The target is a bacterial DUF6841 domain-containing protein.

Target sequence: MQFDSSISSENAQLIKKTMDLYHKGFIEKNIDEIVTRFSYPTFLIFGNTHKSLDNEGALRNFYSGLIDTLPQDYSYSKVVKSSVKLLDEQNSIVSNIFARYKKDDSEYHRSSALYLLRKDSNEWKIIGLISYELENYIEFT

Starting nanobody, numbered sequentially along the chain: DVQLQESGGGLVQAGGSLRLSCAASGSIDSKFESGWWRQAPGKEREFVARIDDPGPTGLADSVKGRFTISIDSAENTLALQMNRLKPEDTAVYYCFALDWELYWGQGTQVTVSS

Co-folded model of the target and the binder:
């Protein structure tokens, strides 16, 4: 079965909407906006550890901790690279590089992550996140 | 549950050096983020340094060029090397680790005399 090009374009826009709302939630420190971009169960993988989360409670704790340890001169974040691969009608991968900036606009932090997304109804939700080394950033063709 | 314990604080004259250590109950290499904050009397807690694993280190502008953060995998500790200390560095220093939750140590006092 081949993808209809109009369906692929529509899915790309819907995936972008999910990722934009997720990113906006972090910038605004709005944990509700962040956790509603996920479907459960979901999983997080970083470093030598991973965890499967059956509900949003543990995810709220994680993002609350991340936000609470932002430096006092943190100002904003940007997605500086983004790559999307639609695997089929219901599954996709997003590869992003995030950068964090101080109030003087200097960059102080950069990281890369892969997001596994699944479509439910007409909404794409994150069901997996892998944080990994920046030099191994994956860009889809 | 992560347990964190700081050590290495004390009294030092301005221009001197101290090395703080933070021991963790689990592998420090496996934390999403770890680092140091400090609190001077009557002031809000302020960021000092962080290290992602894997990833880069970050330092507050006030300590950049004087402090270095590192992980000692052999001893399973997070370290903060503090050089060219100034009286304004006087504070209680807290280590933190972000696993699935945010954990704080109990703090260690650093006092820099003029």
């Amino acid at each position: 079965m081949q993808f209809d090009s109009s369906i692929s374009s529509e899915n790309a826009q819907l995936i972008k909407k999910t990722m934009d709302l997720y990113h906006k939630g972090f910038i605004e420190k709005n944990i509700d906006e962040i956790v509603t971009r996920f479907s459960y169960p979901t999983f997080l993988i970083f470093g030598n550890t991973h965890k499967s989360l059956d509900n949003e409670g543990a995810l709220r704790n994680f993002y609350s901790g991340l936000i609470d340890t932002l430096p006092q001169d943190y100002s904003y974040s940007k997605v500086v690279k983004s790559s999307v691969k639609l695997l089929d009608e219901q599954n996709s991968i997003v590869s992003n590089i995030f950068a964090r900036y101080k109030k003087d606009d200097s960059e102080y932090h950069r990281s890369s992550a892969l997001y596994l997304l699944r479509k439910d109804s007409n909404e794409w939700k994150i069901i997996g996140l892998i944080s990994y080394e920046l030099e191994n950033y994956i860009e889809f063709t | 549950d992560v347990q964190l314990q700081e050590s290495g604080g004390g009294l030092v004259q301005a221009g001197g050096s101290l090395r703080l250590s933070c021991a963790a109950s689990g592998s420090i290499d496996s934390k999403f983020e770890s680092g140091w904050w400090r609190q001077a009397p009557g002031k809000e807690r302020e960021f000092v340094a962080r290290i992602d694993d894997p990833g880069p280190t970050g330092l507050a502008d006030s300590v950049k060029g004087r402090f270095t953060i590192s992980i000692d995998s052999a001893e399973n500790t997070l370290a903060l090397q503090m050089n060219r200390l100034k009286p304004e560095d006087t504070a209680v220093y807290y280590c933190f680790a972000l696993d699935w939750e945010l954990y704080w140590g109990q703090g260690t006092q650093v006092t820099v005399s003029s």

Every structure and outcome here is a computed prediction, with no binding measured.

## Step 1: R50M, L98E, L102I

Would the R50M/L98E/L102I variant outcompete the starting design, our first template?

Prediction: No, it would plausibly lose badly. Binder R50 hydrogen-bonds to target H109, while the two CDR3 leucines rest on a target helix at G65, L66 and T69. The variant has no reliable pose, possibly because glutamate brings charge into a nonpolar contact.

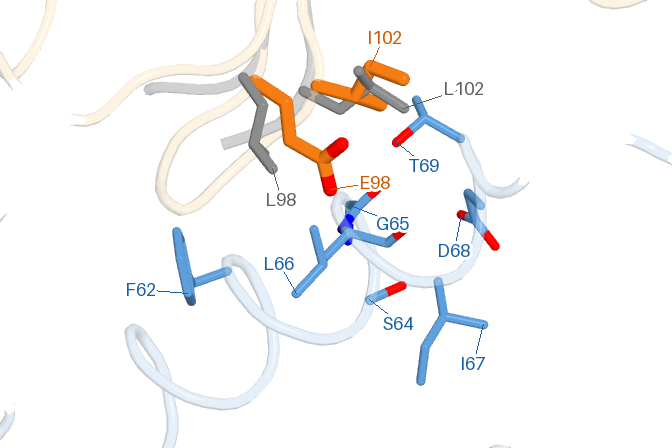
L98E and L102I overlaid on the template's pose, with old side chains gray, new ones orange, and target residues, including G65, L66 and T69, blue. Dashes in these pictures mark polar contacts in a single prediction; the discussion ignores those that don't recur across predictions.

## Step 2: S30D, D53E

Will the target be bound less tightly after S30D and D53E?

Prediction: No, much more tightly. Binder position 53 goes from grazing target G47 to sharing a backbone hydrogen bond with it, while position 30 still only brushes the target around N48. Binder P54 gains packing on target S131 and Y132, and binder D99 forms a salt bridge with target K51, suggesting that the loops settle into a better fit. This becomes the template.

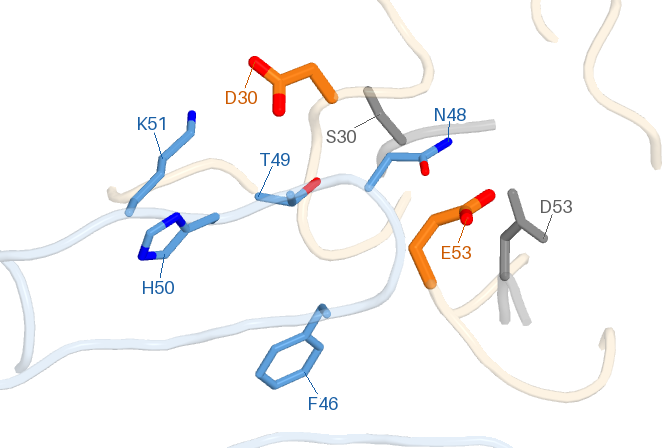
S30D and D53E with target F46, N48, T49 and K51.

## Step 3: D52N, W100F

Are D52N and W100F bad news for binding?

Prediction: No, good news: binding rises. Binder position 52 gives up a faint contact with target H109. In CDR3, phenylalanine touches less than tryptophan did, but keeps target K51, L53 and the backbone hydrogen bond to F62. The contacts don't explain the gain. Both substitutions carry forward.

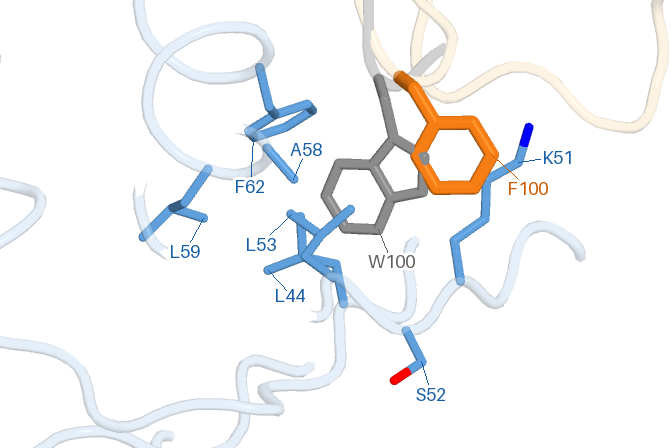
W100F among target K51, L53 and F62.

## Step 4: E33L, P54F

Judge the E33L/P54F variant: does binding drop?

Prediction: Yes, it drops. Binder position 33 skims target L66 and T69 either way. Binder P54 fits against target F46, S131, Y132 and E133, whereas phenylalanine reaches only G47 and E133, so compact proline seems the better shape. The template stays.

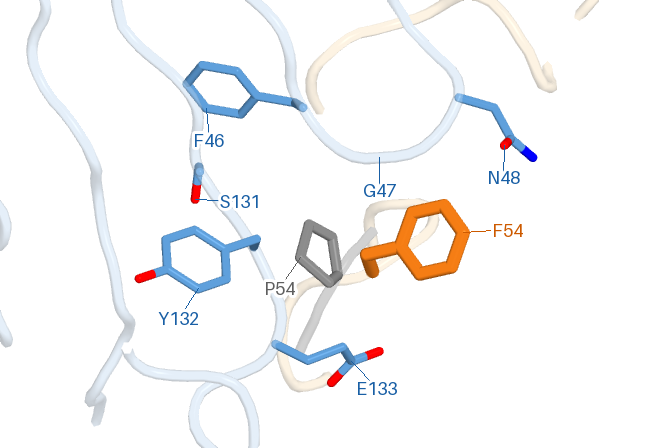
P54F near target G47, S131, Y132 and E133.

## Step 5: E101Y, L102F

Do E101Y and L102F compromise recognition of the target?

Prediction: Yes, severely. In the template, E101 lies against target N61, and L102 against target G65 and T69. Two aromatic rings may be too bulky along this helix, though there is no dependable pose to confirm it. Neither is kept.

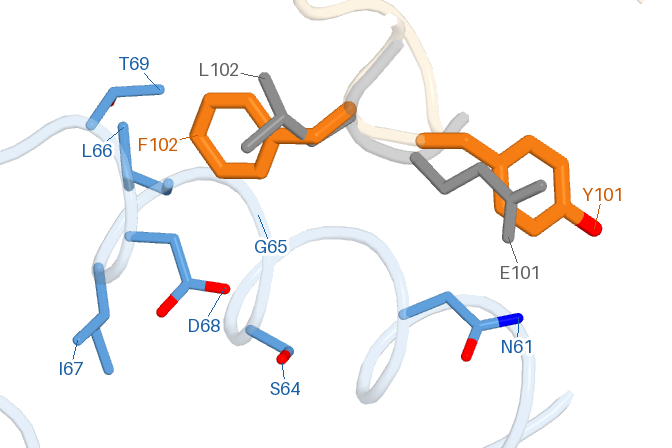
E101Y and L102F overlaid on the template's pose, beside target N61, G65 and T69.

## Step 6: L98Y, L102I

Would the L98Y/L102I variant outcompete the template?

Prediction: No, it would plausibly lose by a wide margin. Binder L98 nestles against target F62, G65 and L66, with binder L102 alongside. Glycine lets side chains come close to the helix, so a longer tyrosine or differently branched isoleucine may fit poorly. The variant cannot be placed with confidence and is dropped.

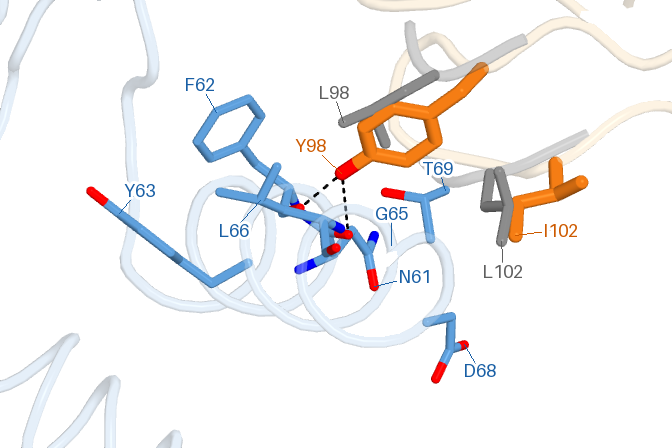
L98Y and L102I with target F62, G65, L66 and T69.

## Step 7: F32P, L98Y

Will the target be bound less tightly after F32P and L98Y?

Prediction: Yes, far less tightly. Binder F32 packs against target L44, F46, T49, K51 and F62. Proline removes that ring and may bend CDR1, while tyrosine again replaces a leucine facing the target helix. No trustworthy pose emerges, and either substitution could be responsible. The template stands.

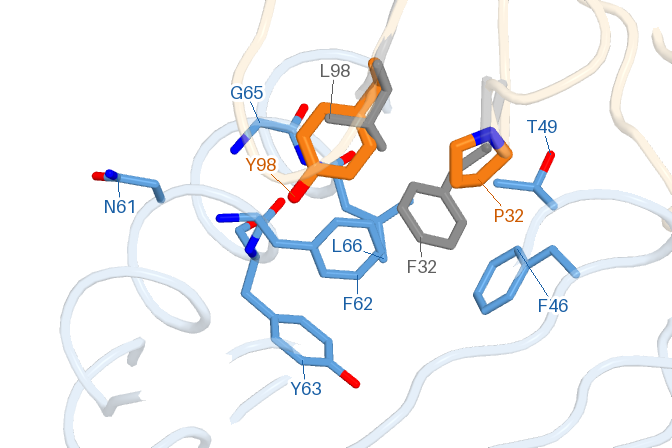
F32P and L98Y overlaid on the template's pose, near target F46, F62 and L66.

## Step 8: D99W, L102W

Are D99W and L102W bad news for binding?

Prediction: Yes, binding suffers greatly. Tryptophan cannot replace binder D99's salt bridge to target K51, and at binder position 102 it may crowd target G65 and T69. The variant's placement is uncertain, and both substitutions are discarded.

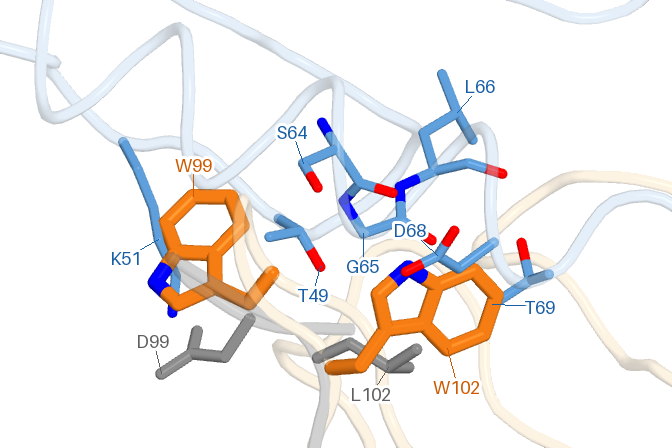
D99W and L102W overlaid on the template's pose, near target K51, G65 and T69.

## Step 9: D30R, F32M

Judge the D30R/F32M variant: does binding drop?

Prediction: Yes, steeply. Arginine loses the aspartate's light contacts, perhaps repelled by target K51, and methionine keeps only target F46 and F62 of the ring's partners. The nanobody shifts, gaining packing on target H109 but losing its backbone hydrogen bonds to target T49 and its salt bridge to K51. The template is unchanged.

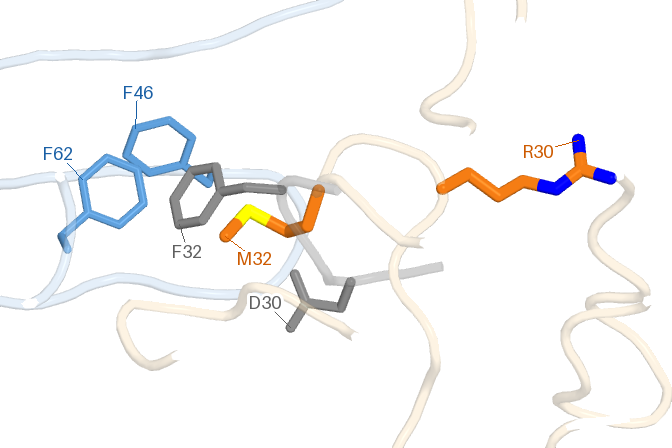
D30R and F32M near target F46 and F62, with the old binder overlaid on the new pose.

## Step 10: K31M, F32K, G58Y

Do K31M, F32K and G58Y compromise recognition of the target?

Prediction: No, recognition improves. Where glycine had no lasting contact, binder Y58 packs against target P71 and Y108, both natural partners for an aromatic ring. K31M removes a positive charge near target K51, and the backbone hydrogen bonding to target T49 passes from binder positions 29 and 31 to D30. Binder E33 also gains a hydrogen bond to target T69, and binder P56 meets target H109.

These gains apparently outweigh the costs: binder K32 packs only against target F46, and binder D99 loses its salt bridge. All three substitutions enter the template, and none can be credited alone.

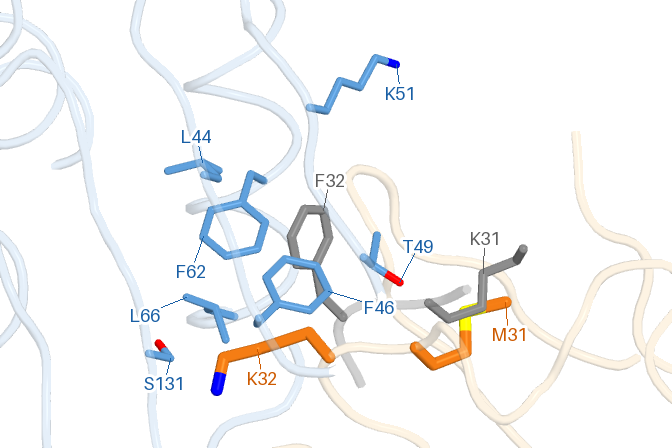
K31M and F32K near target F46, T49, K51 and F62.

## Step 11: P56F, Y58G

Would the P56F/Y58G variant outcompete the template?

Prediction: No, it would plausibly fall far behind. Glycine gives up the packing on target P71 and Y108, and phenylalanine fails to keep proline's contact with target H109. Binder E33's hydrogen bond goes too. This fits a useful role for binder Y58, though P56F may share the blame. Neither carries forward.

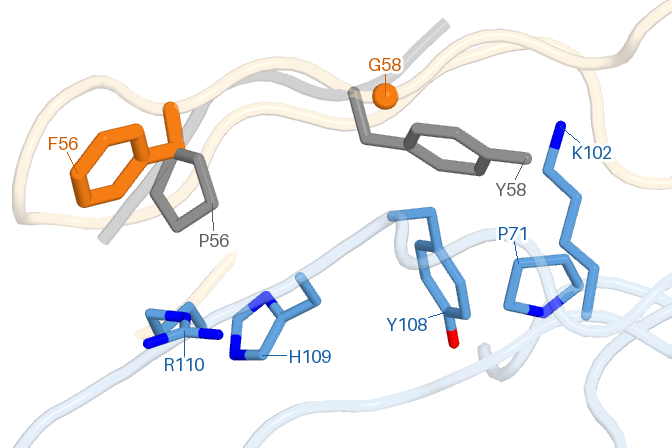
P56F and Y58G with target P71, Y108 and H109.

## Step 12: N52S, F96S, F100G

Will the target be bound less tightly after N52S, F96S and F100G?

Prediction: Yes, much less tightly. Binder N52 only grazes target H109, but binder F96 covers target T69, and F100 spans target L44, F46 and T49 through K51. Removing both rings probably strips away too much packing, and no convincing pose remains. The template holds.

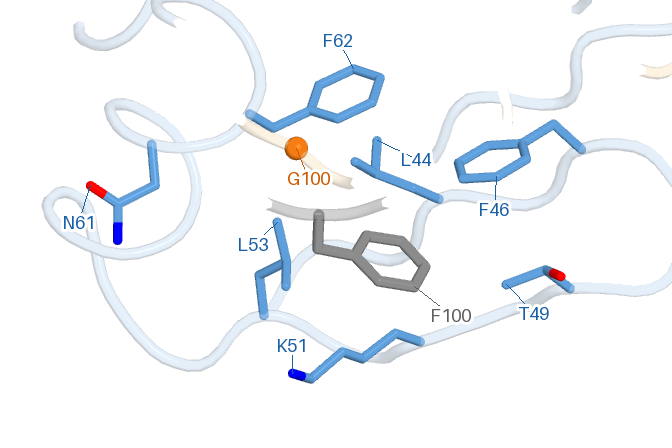
F100G overlaid on the template's pose, among target L44, F46, K51 and F62.

## Step 13: E53G, L102F

Are E53G and L102F bad news for binding?

Prediction: Yes, very bad news. Glycine removes a negative charge near target E133, but also the side chain of a residue resting on target G47, and it may loosen CDR2. Phenylalanine again adds bulk by target G65 and T69. With the pose unresolved, the cause stays open, and the variant is set aside.

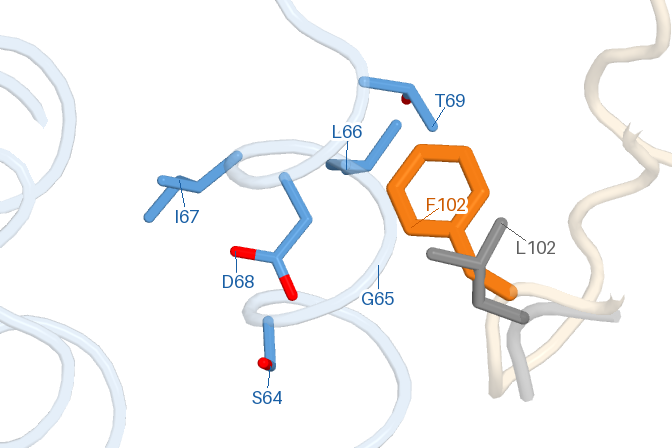
L102F overlaid on the template's pose, beside target G65, D68 and T69.

## Step 14: F100Y, E101D

Judge the F100Y/E101D variant: does binding drop?

Prediction: Yes, sharply. Tyrosine adds a hydroxyl to a ring packed against target L44 and F46, and aspartate shortens a side chain that hardly reaches target N61. Burying the hydroxyl may be costly, but no reliable pose is available to test that idea. The template stays.

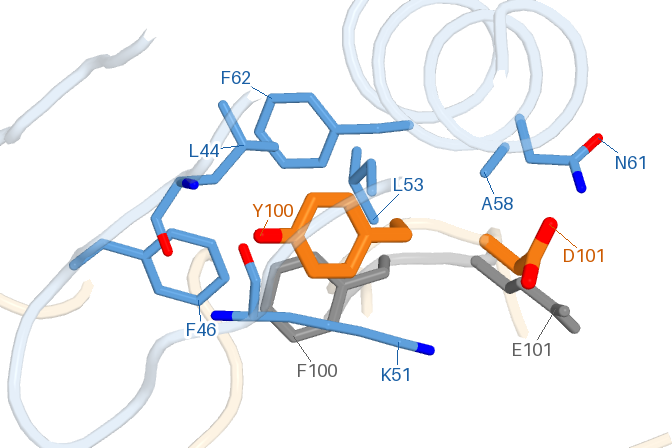
F100Y and E101D overlaid on the template's pose, near target L44, F46 and N61.

## Step 15: D29S, L102Q

Do D29S and L102Q compromise recognition of the target?

Prediction: Yes, heavily. Glutamine keeps target G65 and adds a hydrogen bond to D68, but loses leucine's packing on T69. Serine drops a glancing contact with target N48, and the hydrogen bonds from binder D30 and E33 disappear. The new polar contact seems poor compensation, and neither substitution is kept.

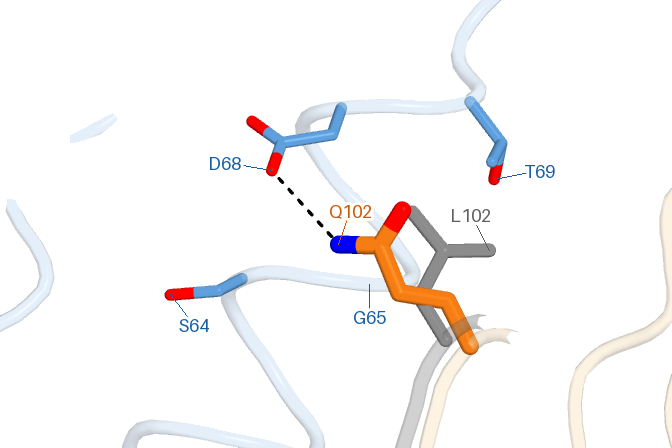
L102Q with target G65, D68 and T69.

## Step 16: L98R, F100G

Would the L98R/F100G variant outcompete the template?

Prediction: No, it would plausibly lose by a long way. Arginine puts a charge where leucine meets target G65 and L66, and glycine removes the ring lying against target L44 and F46. Both likely weaken CDR3's nonpolar packing, and the variant finds no credible pose. The template is retained.

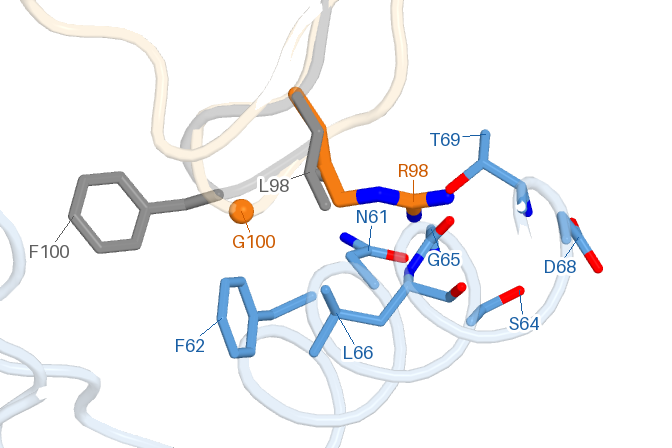
L98R and F100G overlaid on the template's pose, near target F62, G65 and L66.

## What this target wants

The best design is the template from step 10, predicted to bind far better than the start. It carries S30D, K31M, F32K, D52N, D53E, G58Y and W100F.

Final sequence: DVQLQESGGGLVQAGGSLRLSCAASGSIDDMKESGWWRQAPGKEREFVARINEPGPTYLADSVKGRFTISIDSAENTLALQMNRLKPEDTAVYYCFALDFELYWGQGTQVTVSS

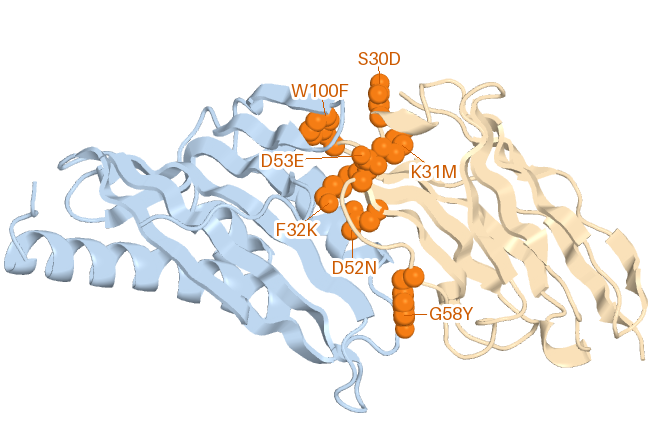
The final complex, with the target pale blue, the binder pale orange, and side chains that differ from the start as orange spheres.

The predictions favor a closely fitted, nonpolar CDR3 face: binder F96, L98 and L102 against the target helix at G65, L66 and T69, and binder F100 against the target strands around L44, F46 and K51.

In CDR2, they favor binder E53 beside target G47, compact prolines at 54 and 56, and an aromatic Y58 against target P71 and Y108. In CDR1, binder D30 and E33 supply hydrogen bonds to target T49 and T69, while position 32 need not be aromatic. The framework contributes too, although these positions go untested: binder W37 and F47 cover target T69 through Q72, and binder D61 pairs with target K102.

The predictions disfavor variants that change the shape or polarity of the CDR3 leucines, put glycine or tyrosine at binder position 100, swap the CDR2 prolines for phenylalanine, or place arginine at position 30. Because every step combines substitutions, these preferences for single positions remain inferences.